A tryptophan on one of the target's helices was the landmark of this site, its broad indole ring lying among arginines, tyrosines and a cysteine. The target was a DUF7696 family protein from Geminicoccus, or possibly one domain of it, and its partner was a helical minibinder of 92 residues. All structures and binding outcomes here were predicted by computation, and none was measured in an experiment.

Target sequence: MTGIKVRSELSDEPVDIYSEAWRHECECRYVLDGLHSKESRNRWLYGSPDGAQPADGNFPRGCVAKIRGVEAADRIKAGVLDIIQSRKTRAAASS

Starting binder: MSALERLLQEVAAASPEARRALRAVADALLHESPSTERKIARIRRRFGGSSQAVRLIDMIVKIYREEGRRHGLLGKLIVIPSVKQVVALADQ

Co-folded model of the target and the binder:
Amino acid sequence: MTGIKVRSELSDEPVDIYSEAWRHECECRYVLDGLHSKESRNRWLYGSPDGAQPADGNFPRGCVAKIRGVEAADRIKAGVLDIIQSRKTRAAASS
Amino acid sequence: MSALERLLQEVAAASPEARRALRAVADALLHESPSTERKIARIRRRFGGSSQAVRLIDMIVKIYREEGRRHGLLGKLIVIPSVKQVVALADQ
């Protein structure tokens, strides 16, 4: 049985649903589409509504920066911005 | 073959009615709130005339929760976009 592939919004290529690339993209899509405000996205990634990063590196419990490290949170933030740009580009091209 | 892969194969072959039901459930799960269980029950009731829709609703909810239990947040998060992309392809 071949694995199921889906079209990535980030790469515009087919990706395996269990690939690291798809897992990363899915998390970015959740943050963008599932959370409704900058404050909610900041809480998800950094544990606070303003996205403040503690000087001692001790992030609040339950956020990405605490669970997986600040670099993972930063990559998701960058991926969210990349999806926004990709959607704007596609919308402009289809007009 | 994993339960998620089996779900996605069935979604790809699902009727337009069942795909509409799955999109509605996917949206309810994406925006989890204290009312999510009631929203899912209403969707299940609305599409109760389709046995395929009801079965697939039950599958996506079960798999979504099992992925969260087994793999934490990241595992849970692949379910919704994967279902949505397969529905989108089938609707083309």

At the start, the binder's first helix lay against target Ile4, Ile17 and Tyr18, while binder Leu30 and His31 met the stretch from target Tyr30 to His36. The binder's fifth helix ran along the target helix bearing that tryptophan, Trp22, and also reached target Val6, Arg7 and Trp44. Every substitution below was made in the binder, and each variant was compared with the parent, the best design up to that point.

With L74M/V86I, predicted affinity increased greatly. In the fifth helix, Leu74 had rested on target Glu27, whereas Met74 only grazed target Arg23. Ile86, one carbon larger than valine, turned a glancing touch on target Val6 into proper packing. Binder Leu73, Leu77 and Ile78 also gained contacts with target Tyr30, Cys26 and Trp22, respectively. The helix probably sat more snugly, though neither substitution could be credited alone. This variant became the parent.

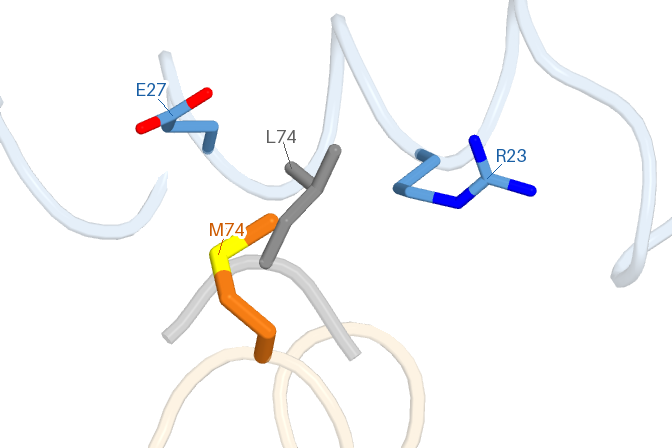
L74M is shown with target Arg23 and Glu27, with the old side chain in gray, the new one in orange and the target's residues in blue. Each close-up shows one of several predicted models, with close polar atoms joined by dashes; a bond that most other predictions lack is treated as absent in the text.

E5D/L8A was predicted to bind far worse and was discarded. In the first helix, Glu5 had packed against target Ile4 and Tyr18, and Leu8 against Ile4 and Ile17. The variant could not be placed reliably on the target, so its contacts were unknown. Shortening both side chains may have left this greasy patch poorly covered.

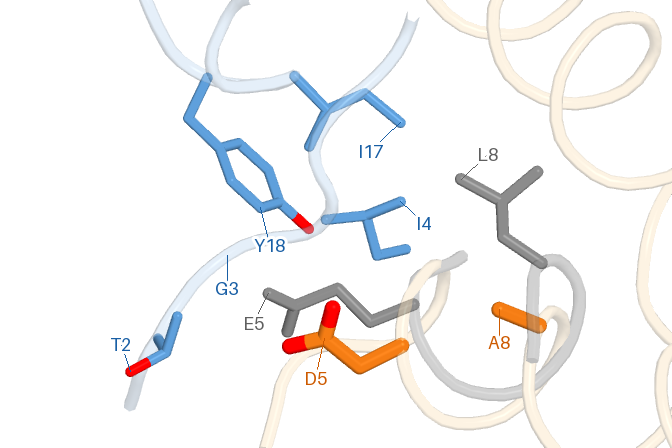
E5D/L8A is shown with target Ile4, Ile17 and Tyr18.

L4M/S82R was also expected to hurt badly, and the parent stayed. Binder Leu4 had lain on target Ile17, and the small Ser82 had hydrogen-bonded to target Trp22. Again no trustworthy binding geometry emerged. A long, charged arginine might not fit where serine did, but the methionine could also have been responsible.

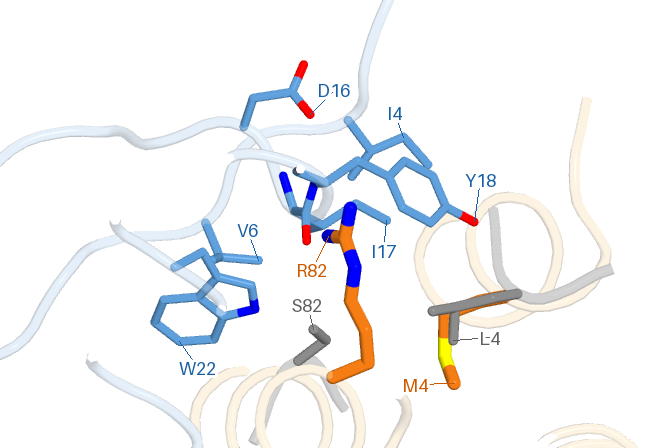
L4M/S82R, laid onto the parent's pose, is shown with target Ile17, Tyr18 and Trp22.

The predicted effect of L73F/L89D was positive. Phe73 kept leucine's partners, target Tyr30 and Trp44, now offering them an aromatic ring. Leu89 had made no lasting contact, but Asp89 hydrogen-bonded to the backbone of target Arg7, while binder Gln85 gave up its own bond there and packed against that residue. Either the ring or the carboxylate could have helped, and both were carried forward.

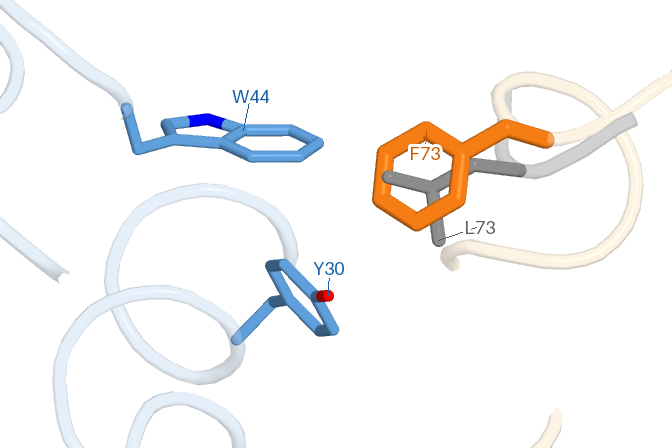
L73F is shown with target Tyr30 and Trp44.

F73Y/D89Y was computed to be strongly unfavorable and was dropped. Tyr73 had no steady hold on the target, losing Tyr30 and Trp44, and Tyr89 lost the bond to the target Arg7 backbone, which binder Gln85 took back. The hydroxyl at position 73 may have suited the aromatic patch poorly, although the bulk added at 89 could have contributed.

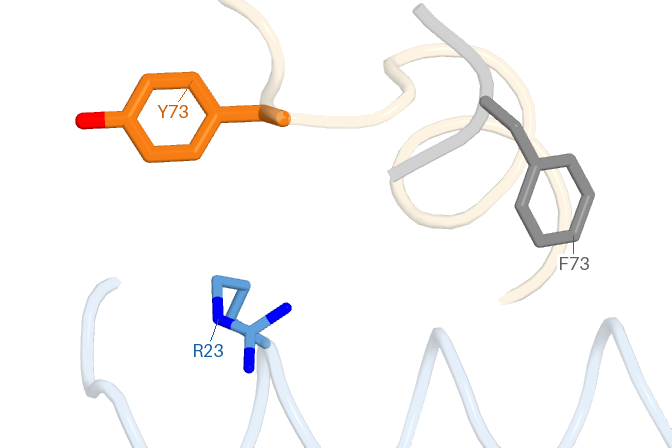
F73Y is shown with target Arg23, with the old binder laid onto the new pose.

Predicted affinity decreased with R70K/F73L, which was not kept. Neither arginine nor lysine at position 70, in the fourth helix, engaged the target steadily. Leu73 held target Trp44 but let go of Tyr30, and binder Leu77 slipped off target Cys26. Looser packing was a possible cause, but the lysine's role was not tested separately.

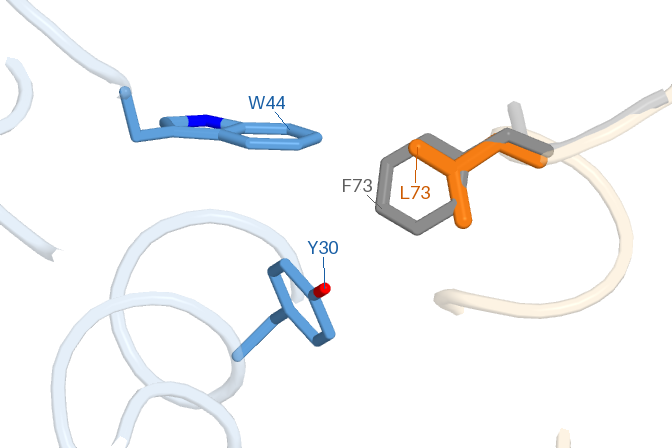
F73L is shown with target Tyr30 and Trp44.

I78L left predicted binding about the same, so isoleucine stayed. Ile78 had touched target Tyr18, Trp22, Arg23 and Cys26, while Leu78 retained only Tyr18. Those lost contacts apparently carried little weight, or were offset as binder Gln9 settled on target Ile4.

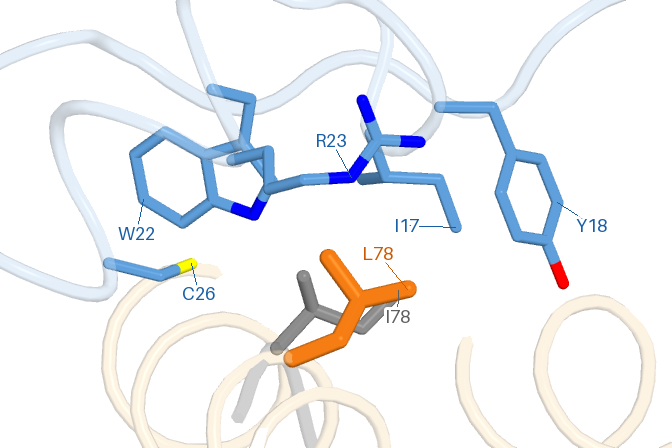
I78L is shown with target Tyr18, Trp22, Arg23 and Cys26.

L77N/Q85E was computed to be roughly neutral and was set aside. Asn77 exchanged leucine's packing on target Cys26 and Glu27 for a hydrogen bond to the Cys26 backbone. Glu85 turned glutamine's hydrogen bond with target Arg29 into a salt bridge, but lost packing on Arg7 and Trp22 and sat near the like charge of target Glu9. Attraction and repulsion may have cancelled.

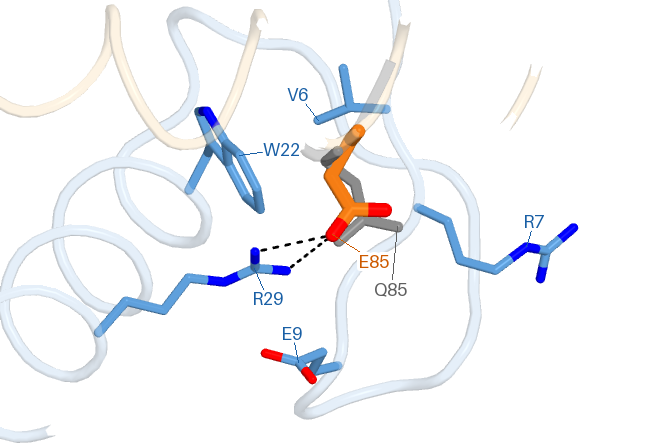
Q85E is shown with target Val6, Arg7, Glu9, Trp22 and Arg29.

P81F was predicted to bind better and became the parent. Pro81 had packed on target Trp22, Cys26 and Arg29, and Phe81 kept these while extending to Tyr30. The larger ring probably covered more of this largely nonpolar surface, and removing a proline may also have steadied the fifth helix. Because it came alone, this substitution could take the credit.

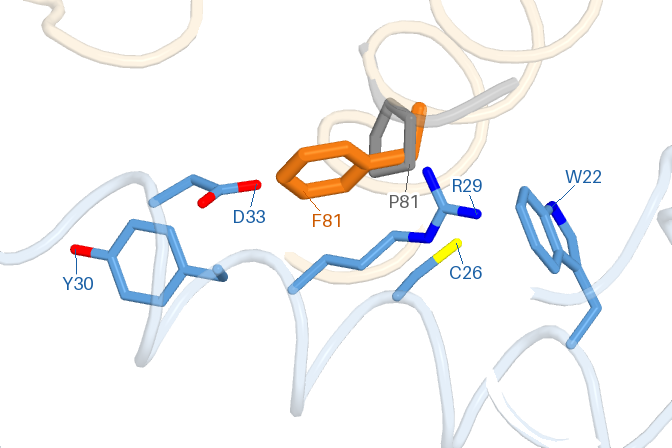
P81F is shown with target Trp22, Cys26, Arg29 and Tyr30.

E5D/F73L made no appreciable predicted difference and was not adopted. Asp5 preserved the packing on target Ile4 and Tyr18 and added a hydrogen bond to Tyr18, which cast suspicion on L8A in the earlier pair. Leu73 again kept target Trp44 and lost Tyr30. The new bond may have compensated, or Phe81 may now have covered Tyr30 well enough.

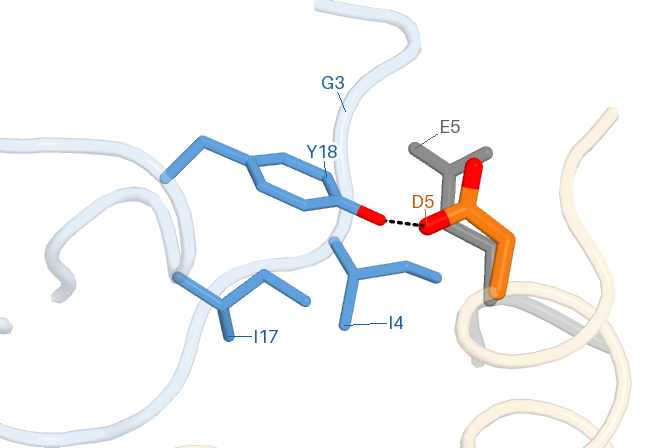
E5D is shown with target Ile4, Ile17 and Tyr18.

With M74I, predicted affinity was essentially unchanged, and methionine remained. Met74 by now packed on target Arg23, and Ile74 touched both Arg23 and Glu27. Binder Asp89 lost its bond to the target Arg7 backbone with no net penalty, suggesting that this bond was not essential.

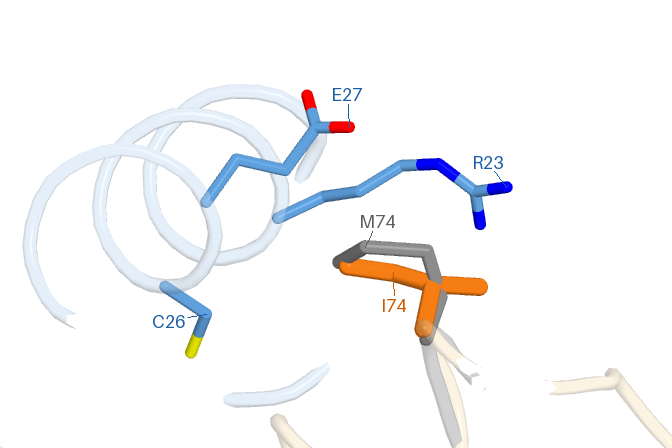
M74I is shown with target Arg23 and Glu27.

L4N/F81Y was expected to hurt and was rejected. Asn4 gave up leucine's hold on target Ile17 and merely brushed Tyr18. Tyr81 hydrogen-bonded to the backbone of target Arg29 and Tyr30 but left Trp22. The polar gains seemingly did not repay the lost nonpolar packing, though the cost could not be divided between the positions.

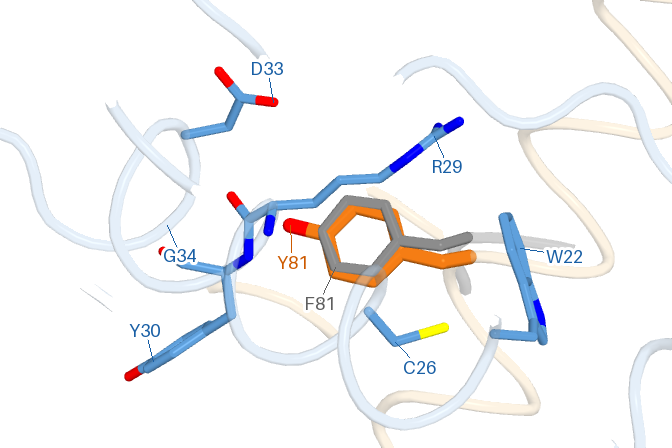
F81Y is shown with target Trp22, Cys26, Arg29 and Tyr30.

The predicted effect of F81W was negligible, so phenylalanine stayed. Trp81 kept target Trp22, Cys26 and Arg29, traded Tyr30 for Asp33, and hydrogen-bonded to the Cys26 backbone. Binder Leu30 meanwhile lost target Asp33. There appeared to be room for a larger ring, but no reward for it.

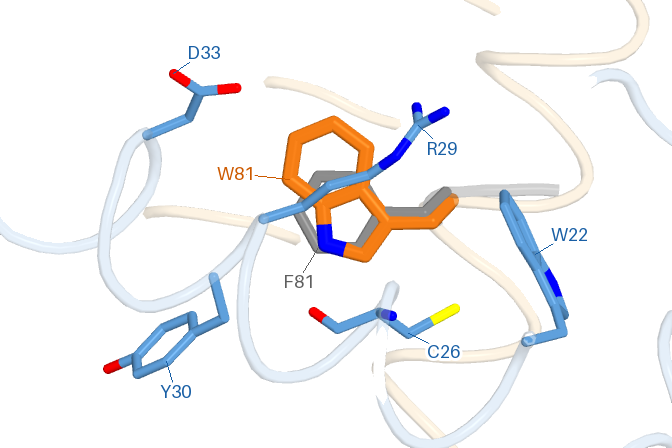
F81W is shown with target Trp22, Cys26, Arg29, Tyr30 and Asp33.

Q9R/F73I was predicted to bind about as well as the parent, which was retained. In the first helix, Arg9 leaned on target Ile4 as glutamine had. Ile73 held target Trp44 without reaching Tyr30, hinting that a nonpolar side chain on Trp44 could suffice in this parent.

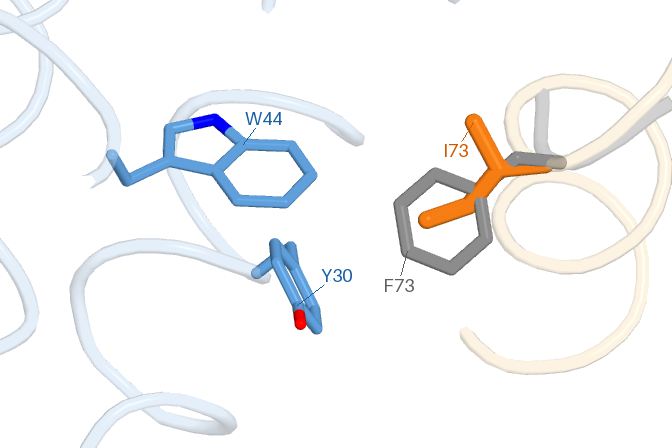
F73I is shown with target Tyr30 and Trp44.

H31N/I78V was expected neither to help nor to hurt, and was left behind. In the loop after the second helix, Asn31 kept histidine's hydrogen bond to target His36 but lost the packing on Gly34 and His36. Ile78 only skimmed the target in this parent, as did Val78, so trimming it probably cost little.

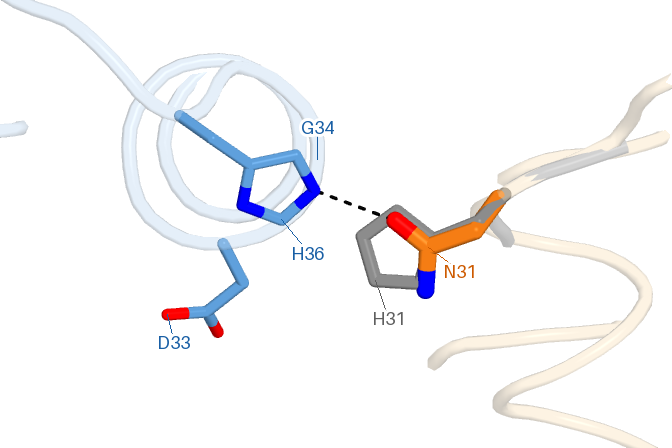
H31N is shown with target Asp33, Gly34 and His36.

Predicted affinity held steady with L77V, and leucine was kept. The shorter Val77 still reached target Cys26 and Tyr30. Binder Ile78 moved onto target Arg23 and Cys26 while Phe81 came off Trp22, so the neighbors seemed to adjust to the change.

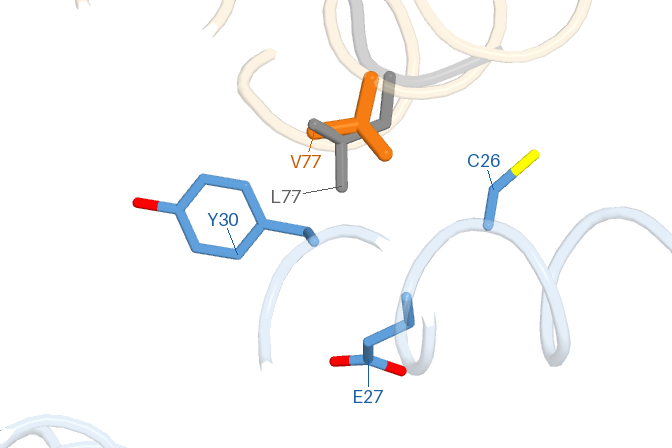
L77V is shown with target Cys26, Glu27 and Tyr30.

E5D/H31E was computed to be about neutral, leaving the parent in place. Asp5 again added a hydrogen bond to target Tyr18, while Glu31 lost histidine's grip on target Gly34 and His36 altogether. Either that loop contact mattered little or the aspartate made up for it.

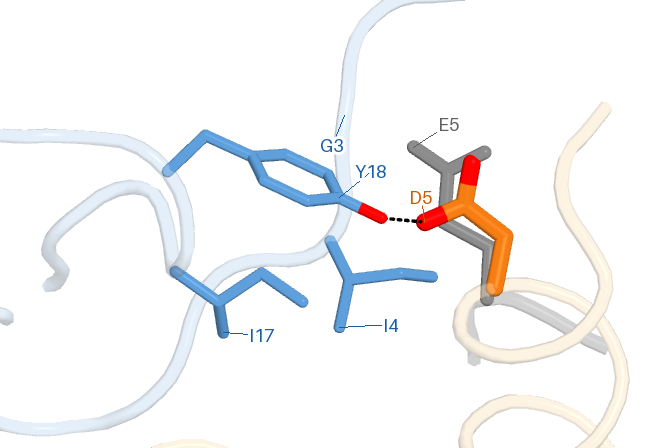
E5D is shown with target Ile4, Ile17 and Tyr18.

The predicted effect of F73S/Q85H was strongly negative, and the variant was discarded. Ser73 lost both target Tyr30 and Trp44. His85 stayed on target Val6 and Arg7 and bonded to the Arg7 backbone, but gave up Trp22 and the hydrogen bond to Arg29. As with Tyr73, a steep decline accompanied the loss of Trp44, although a second substitution again clouded the cause.

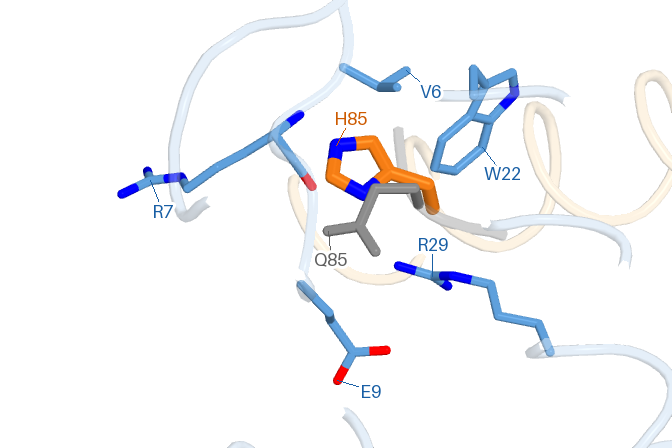
Q85H is shown with target Val6, Arg7, Trp22 and Arg29.

The best design overall was therefore the P81F variant, carrying L73F/L74M/P81F/V86I/L89D. It had a confidently modelled interface and was predicted to bind far better than the starting binder.

Final binder: MSALERLLQEVAAASPEARRALRAVADALLHESPSTERKIARIRRRFGGSSQAVRLIDMIVKIYREEGRRHGFMGKLIVIFSVKQIVADADQ

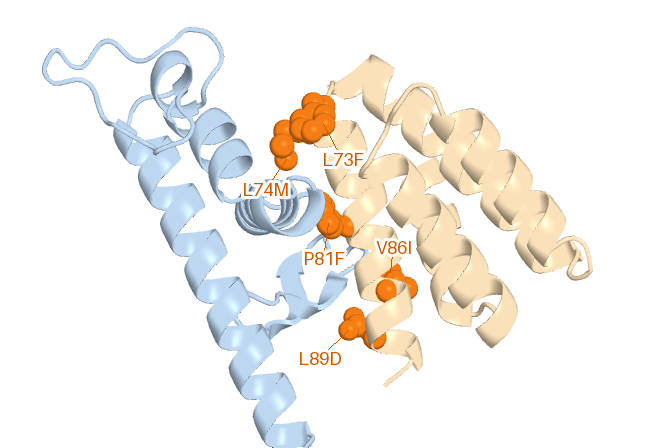
The whole final complex is shown with the target in pale blue, the binder in pale orange and the side chains that differ from the start as orange spheres.

For this target, the predictions favored a fifth helix with a largely nonpolar face. The clearest preference was for an aromatic ring at binder position 81, phenylalanine or tryptophan, over target Trp22, Cys26 and Arg29. Position 73 did best with a hydrophobic side chain on target Trp44, and phenylalanine also reached Tyr30. Met74, Ile86 on target Val6 and Asp89 at the target Arg7 backbone arrived in favorable pairs, so their individual worth remained uncertain. At position 85, glutamine or glutamate supplied a polar partner for target Arg29.

The predictions also favored keeping binder Leu4 and Leu8 on the target's Ile4 and Ile17 patch, and the small Ser82 beside target Trp22, while positions 5, 9, 31, 74, 77 and 78 tolerated the alternatives described above in at least some combinations. On evidence from paired substitutions, the things to avoid were serine or tyrosine at 73, arginine at 82, and small or polar replacements for the first helix's Leu4 and Leu8. Extra hydrogen bonds or a salt bridge brought no net predicted gain where packing was given up for them.